# Mutations in a minibinder against UPF0251 protein A3K64_00255

The starting design was an 85-residue minibinder with three helices, set against a helical face and the neighbouring loops of UPF0251 protein A3K64_00255. All structures and outcomes here were computed by a model, and experiments might show otherwise.

Target sequence: MPRPRLCRRVKFLPETTYFKPAGVPLRKLEEVVLTVDEFEAVRLKDLEGLEQEEASKKMNISQPTFFRLLDSARKKIANALINGKAIKIEGGTYKI

Starting binder sequence: GSSFIVEPDDEASVFFSEGVKAIEELKKKKKLSKKELKEAAATLATAFAAFLAALFMKKGKKSKKVEKFEKKFIKAVKKIYKKYS

Modelled complex:
């Protein structure tokens, strides 16, 4: 039963996280939004190394839905790398 | 507390910028096809995503887990240069 107000006041930028190419002003950058549920899919698969079946169960979603979240997240990061875009982590559909 | 952060996470941005720079250098040196460029970016994206997740879980702190995925990202950059050089 999370209390978002306290988590949002720590140094970790709990509400929004930006990553951008060096030497380009933020105003000139296009943004790619990576949603929190997309980020969770990446965390479970690419950081924790869980197989798709186990990862989807932890997120309480179908395996096809998990794959779409993971694929979308990876493509967004790749797009930002190719085009020098900023990445913003926010939003999405999730339950704690 | 005065834990308001004025700038994005500097460590994640530094490594993200290294990835962008690597792609830029490959564009200039090797004239990669769009398909090859997408493949290189996908490789870096997976490695960066794992590093970013590790850094986020450790709240930006340097740890053995963060260092592990930092090294994996660096290795991915080197692998791309070897593959497309």
């Amino acid at each position: 039963m999370p209390r978002p107000r306290l988590c949002r006041r720590v140094k970790f930028l709990p509400e929004t996280t930006y990553f951008k190419p060096a030497g380009v002003p933020l105003r000139k950058l296009e943004e790619v939004v990576l949603t929190v549920d997309e980020f969770e899919a990446v965390r479970l698969k690419d950081l924790e190394g869980l197989e798709q079946e186990e990862a989807s169960k932890k997120m309480n979603i179908s395996q096809p839905t998990f794959f779409r979240l993971l694929d979308s997240a990876r493509k967004k990061i790749a797009n930002a790398l190719i085009n020098g875009k900023a990445i913003k982590i926010e939003g999405g559909t999730y339950k704690i | 507390g005065s834990s308001f952060i004025v700038e994005p996470d500097d460590e994640a941005s530094v490594f993200f910028s290294e990835g962008v720079k690597a792609i830029e250098e490959l564009k200039k040196k090797k004239k990669l096809s769009k398909k090859e460029l997408k493949e290189a970016a996908a490789t870096l994206a997976t490695a960066f995503a794992a590093f970013l997740a590790a850094l986020f879980m450790k709240k930006g702190k340097k740890s053995k887990k963060v260092e592990k995925f930092e090294k994996k990202f660096i290795k991915a950059v080197k692998k791309i240069y070897k593959k497309y050089s």

Binder helix 1 ran beside the target loop from F19 to A22 and placed its F16 among target P21, A80, L81 and I87. Helix 2 laid an alanine-rich face across target F39, V42, D46, L47, I77, A78 and I82. From helix 3, binder K65 and F69 reached target L47, and K65 also formed a salt bridge with target E48. Each step mutated the best design so far, called the parent.

## Step 1: F56I

F56I was predicted to be highly advantageous and became the parent. The phenylalanine in helix 2 had rested against target F39, whereas isoleucine reached both F39 and F19. Binder L52 lost target F39, but binder S13 gained packing and a backbone-to-backbone hydrogen bond with target A22. The compact, branched side chain may have fitted better between the aromatic rings, letting helix 1 settle against the loop.

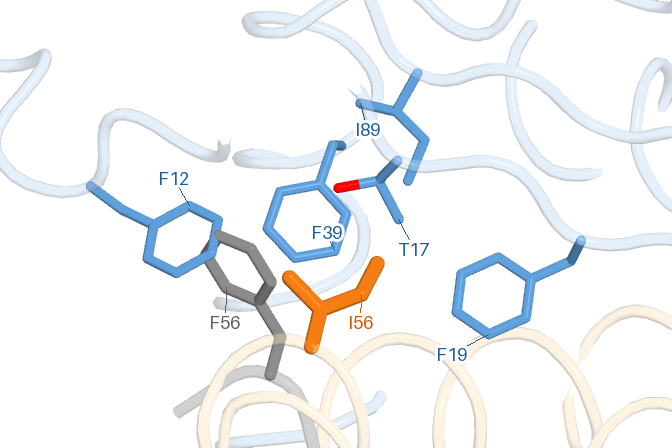
F56I, with the old side chain in gray, the new one in orange, and target F12, T17, F19, F39 and I89 in blue. Here and below, any dashes link polar atoms that lie close in one sampled model; the discussion ignores those that don't recur across predictions.

## Step 2: D9G

With D9G, the design was less likely to bind, by the model. The aspartate in helix 1 had formed a salt bridge with target K20, touched A22 and hydrogen-bonded to the G23 backbone. Glycine made no lasting contact, so the mutation probably removed a polar anchor on this loop.

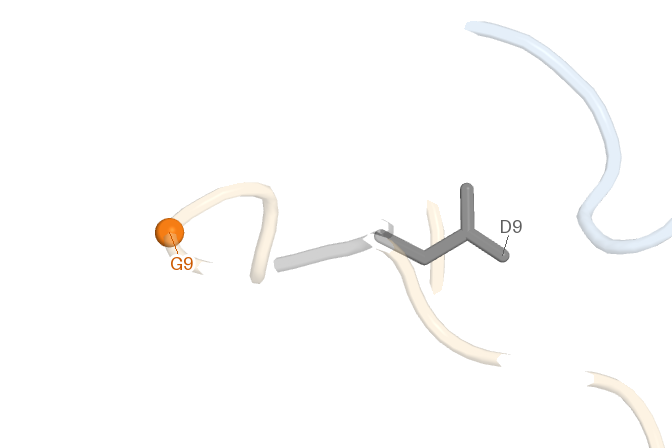
D9G, with the old binder laid onto the new pose and no target residue near enough to draw.

## Step 3: F16Q

The predicted effect of F16Q was strongly negative. The ring in helix 1 had been surrounded by target F19, K20, P21, A80, L81 and I87, while glutamine met only A22. The binder shifted, and its S13 and S17 lost their hydrogen bonds to target A22. A polar amide was apparently a poor substitute in this largely hydrophobic pocket.

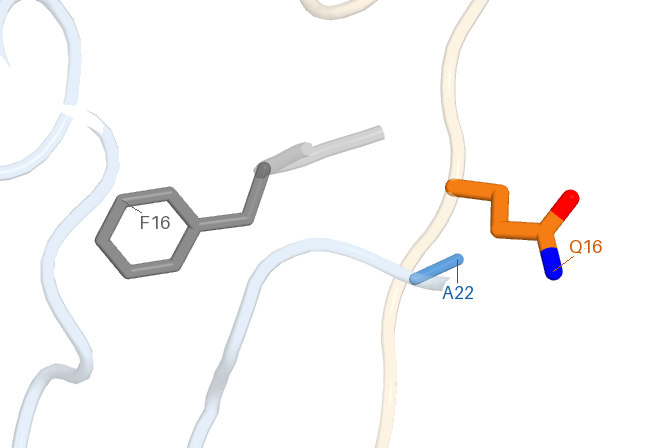
F16Q beside target A22, with the old binder superimposed on the new pose.

## Step 4: A50I

A50I, in helix 2, was predicted to be very damaging. Isoleucine lay against target D46 just as alanine had, but contacts failed elsewhere: binder F16 left target F19, binder K65 came off target L47, and binder S13 lost its backbone bond to target A22. The extra bulk may have propped apart surfaces that needed to lie close.

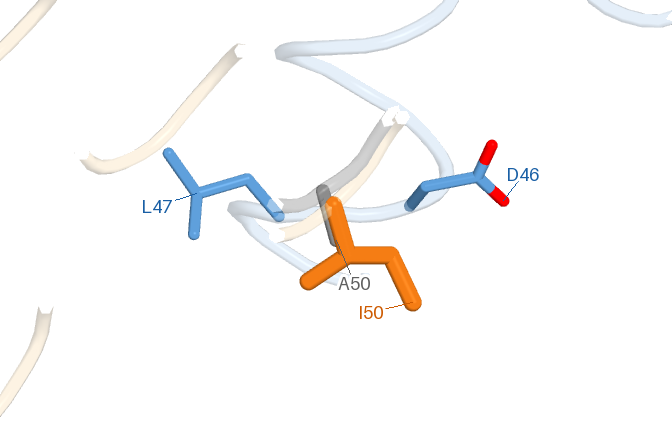
A50I with target D46 and L47.

## Step 5: D9S

D9S had a negative predicted effect. Serine only grazed target F19 and kept none of the aspartate's contacts with K20, A22 and G23. Binder S13 also lost its hold on target A22, although binder A54 picked up target L47. Together with D9G, this suggested that the carboxylate's charge and reach mattered, and that a small polar group was not enough.

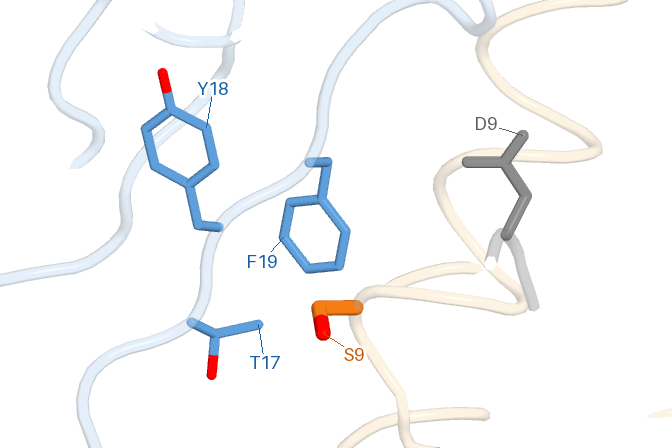
D9S near target T17, Y18 and F19, with the old binder overlaid on the new pose.

## Step 6: A53F

By the model, A53F made binding much less likely. Phenylalanine touched the same target residues as alanine, F39, R43 and L47, so the ring found no new partner. Around it, binder A50 moved from target D46 to L47, binder M57 lost target R43, and binder K65 lost target L47. Crowding beneath helix 2 was a likely cause.

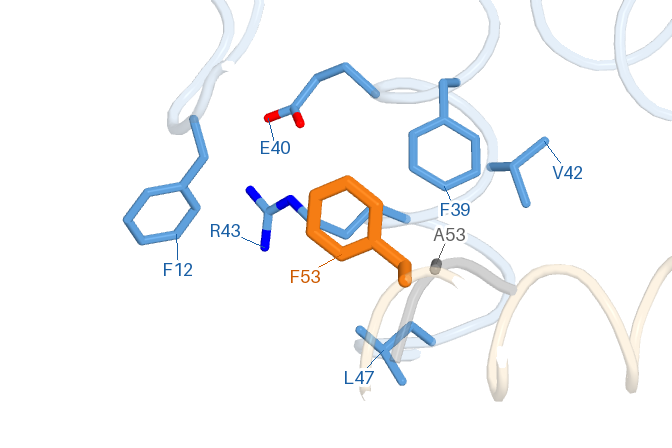
A53F among target F12, F39, E40, V42, R43 and L47.

## Step 7: S13V

The helix 1 mutation S13V was predicted to be damaging. Serine had hydrogen-bonded to the backbone of target K20 and, through its own backbone, to A22. Valine stayed against A22 but made neither bond. It has no hydroxyl, and its branched shape may also have held the target loop away.

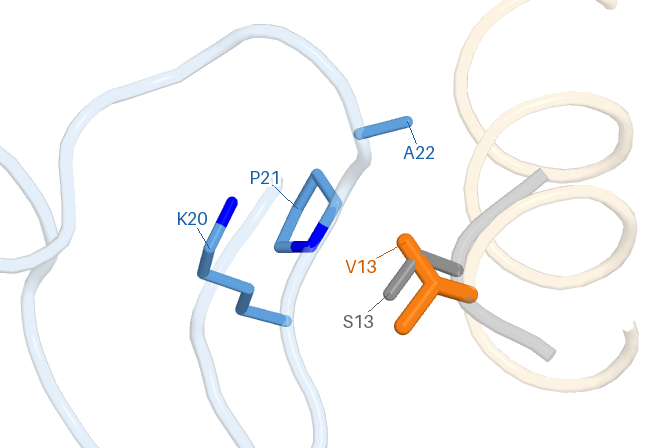
S13V alongside target K20, P21 and A22.

## Step 8: V6I

V6I lowered the modelled likelihood of binding. Valine, in the loop before helix 1, had no stable contact, whereas isoleucine touched target T17 and paired its backbone with Y18 and K20. The pose changed, with binder S3 and F4 also engaging the target around Y18, while binder S13 lost target K20 and A22. The new strand-like pairing seemingly did not compensate for the displaced contacts.

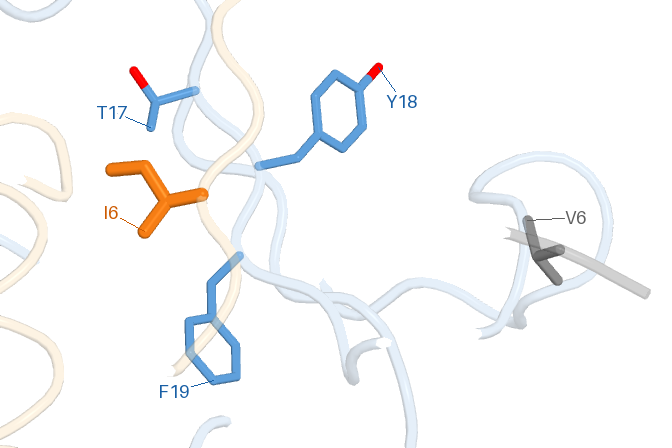
V6I with target T17, Y18 and F19, the old binder being laid onto the new pose.

## Step 9: F16R

F16R was predicted to be severely damaging. Arginine held no consistent contact with the pocket that phenylalanine had filled, and the binder moved. Its V20 lost target L81 and G84, and its S13 lost the backbone bond to target A22, though its F73 reached target L81. Burying a charge is costly, and as with glutamine, the pocket appeared to disfavor a polar group.

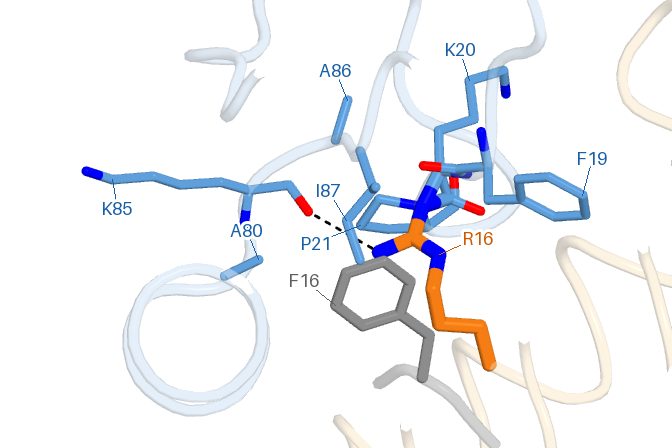
F16R with target F19, K20, P21, A80, K85, A86 and I87.

## Step 10: A49Q

For A49Q, the predicted effect was large and negative. Alanine in helix 2 had sat against target V42. The mutant could not be placed on the target reliably, so its contacts offered no explanation. A long polar side chain may simply have had no room there.

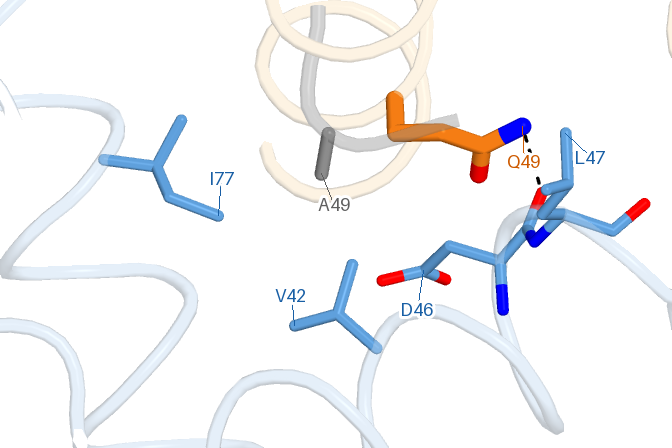
A49Q with target V42, D46, L47 and I77.

## Step 11: S17N

S17N left the design less likely to bind, according to the model. Asparagine kept the hydrogen bond from helix 1 to the backbone of target A22 and added packing against P21 and A22. No contact was lost, so the contacts did not account for the decline.

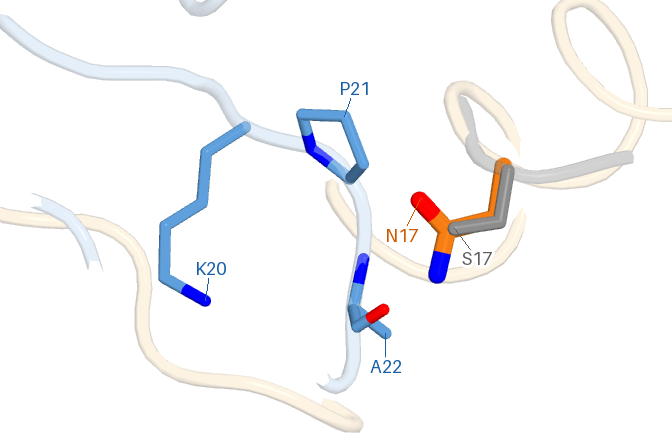
S17N next to target K20, P21 and A22.

## Step 12: S17T

S17T was predicted to be tolerated, with about the same outcome as the parent, and was not carried forward. Threonine preserved the hydrogen bond to the target A22 backbone, although binder S13 lost its own backbone bond there. Compared with asparagine, a short hydroxyl side chain seemed the closer match for this position.

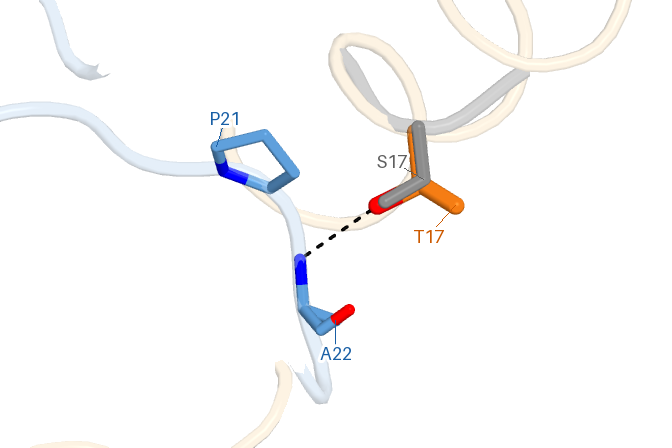
S17T next to target P21 and A22.

## Step 13: F69L

In helix 3, F69L had a negative predicted effect. Phenylalanine had leaned on target L47, which the smaller leucine only brushed. Binder A54 gained contact with L47, but the salt bridge from binder K65 to target E48 disappeared. The ring may have both covered this hydrophobic spot and steadied helix 3.

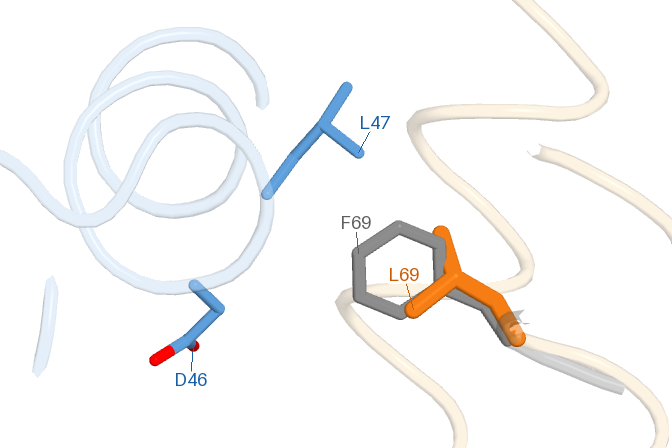
F69L with target D46 and L47.

## Step 14: A49G

A49G made the design more likely to bind, by the model, and joined F56I in the new parent. Alanine had pressed on target V42, while glycine made only glancing contact with V42 and I77, so added packing did not explain the gain. Removing the methyl group may have eased a tight fit under helix 2, despite glycine's usual cost to a helix. That reading also fitted A49Q.

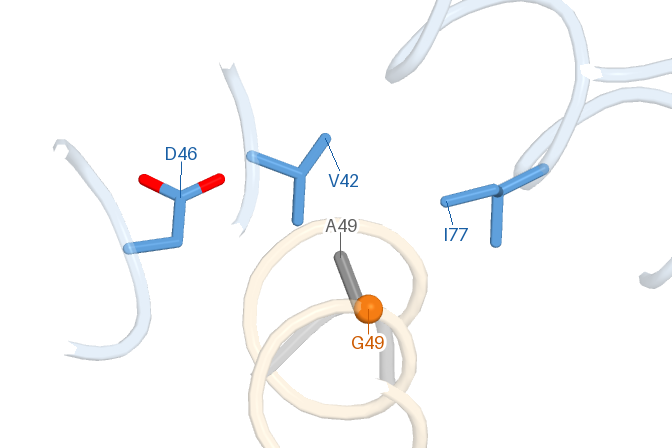
A49G with target V42, D46 and I77.

## Step 15: F16Q

Repeated on the new parent, F16Q was again predicted to be damaging, though by a smaller margin than before. This time glutamine touched target K20 and P21 and hydrogen-bonded to the backbones of K20 and K85. Those bonds apparently could not replace the ring's packing against target F19, A80, L81 and I87.

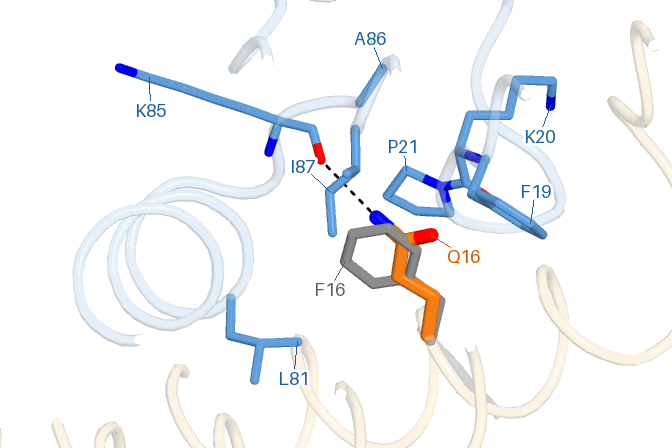
F16Q among target F19, K20, P21, L81, K85, A86 and I87.

## Step 16: L37A

The model made binding less likely with L37A. In this parent the helix 2 leucine had no persistent target contact, and alanine had none either. However, binder I23 lost its packing on target I82, and binder K27 lost its hydrogen bond to that residue's backbone. Leucine may have acted indirectly, supporting this end of helix 1.

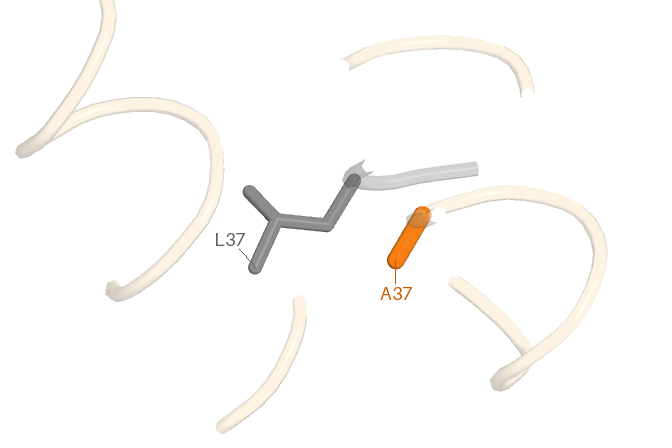
L37A, with no target residue close enough to be drawn.

## Step 17: L52M

L52M was neutral in its predicted effect, and the parent was retained. Methionine kept leucine's contact with target F19 and extended to I77 and I87, while binder F48, also in helix 2, gained target F19 and I87. The site seemed to accept either hydrophobic side chain, and the extra contacts brought no clear predicted benefit.

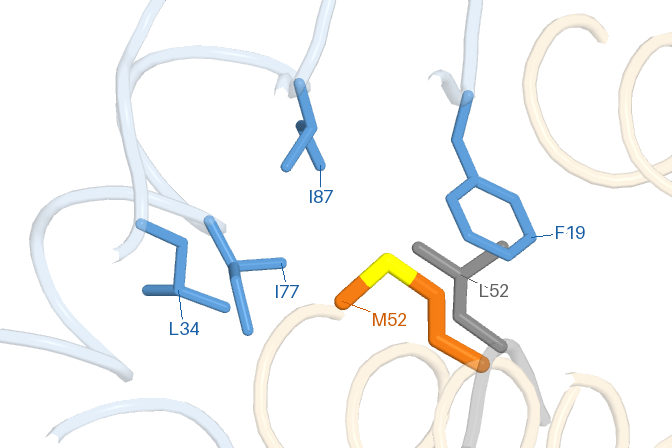
L52M with target F19, L34, I77 and I87.

## Step 18: K79A

K79A was predicted to be tolerated but offered no advantage, so it was not kept. Neither lysine nor alanine at this helix 3 position engaged the target steadily, which probably explained why removing the charge mattered so little.

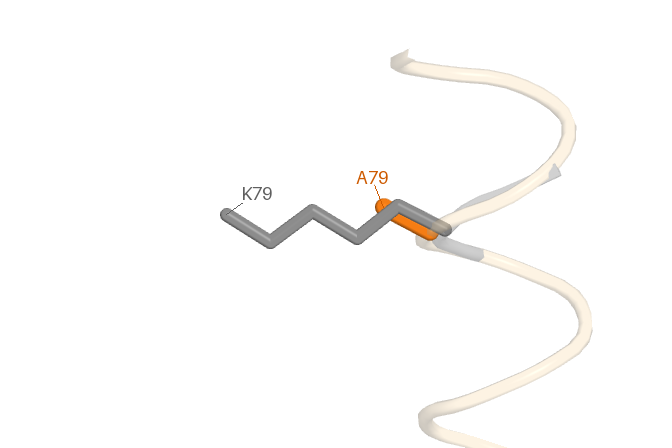
K79A, with no target residue within drawing range.

## Step 19: V20K

The predicted effect of V20K was negative. Valine in helix 1 had rested on target L81 and G84. Lysine kept G84 but exchanged L81 for target P21. A compact nonpolar side chain probably covered the target leucine better than a long, charged one could.

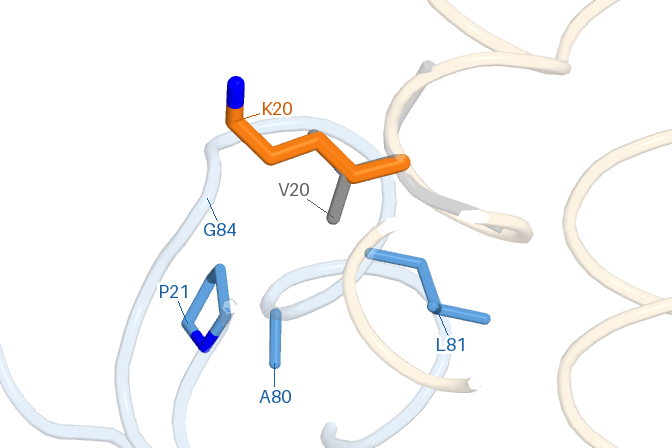
Binder V20K with target P21, A80, L81 and G84.

## The design with F56I and A49G

The best design overall carried F56I and A49G. By the model, it was far more likely to bind than the starting design, and its interface was predicted with confidence.

Final binder sequence: GSSFIVEPDDEASVFFSEGVKAIEELKKKKKLSKKELKEAAATLATAFGAFLAALIMKKGKKSKKVEKFEKKFIKAVKKIYKKYS

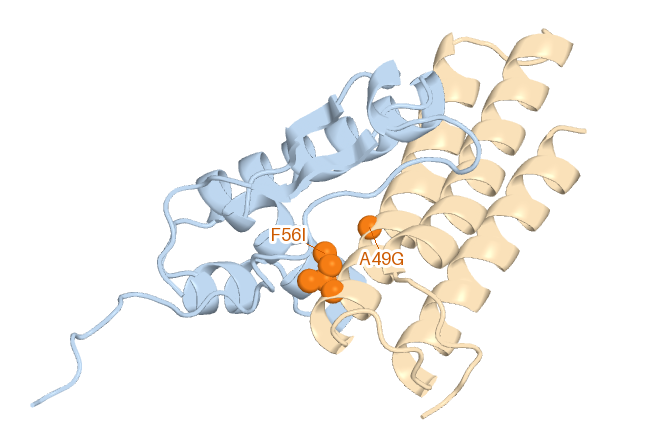
The whole final complex, with the target in pale blue, the binder in pale orange and the side chains that differ from the start as orange spheres.

## What the predictions favored

On binder helix 1, the predictions favored aromatic F16 in the pocket lined by target F19, P21, L81 and I87, with nonpolar V20 beside it. The target loop from K20 to G23 was best met by polar binder residues: aspartate at 9, serine at 13, and serine or threonine at 17.

On helix 2, they favored very small side chains facing target V42, D46 and L47, with glycine at 49 and alanine at 50 and 53. Isoleucine was preferred to phenylalanine at 56, against target F19 and F39, and either leucine or methionine served at 52. Binder F69 on target L47 was worth keeping, as was binder L37, probably for internal support.

The changes most to avoid were polar or charged residues at binder position 16 and added bulk at 49, 50 or 53. New contacts alone, as with V6I, S17N and L52M, did not improve predicted binding.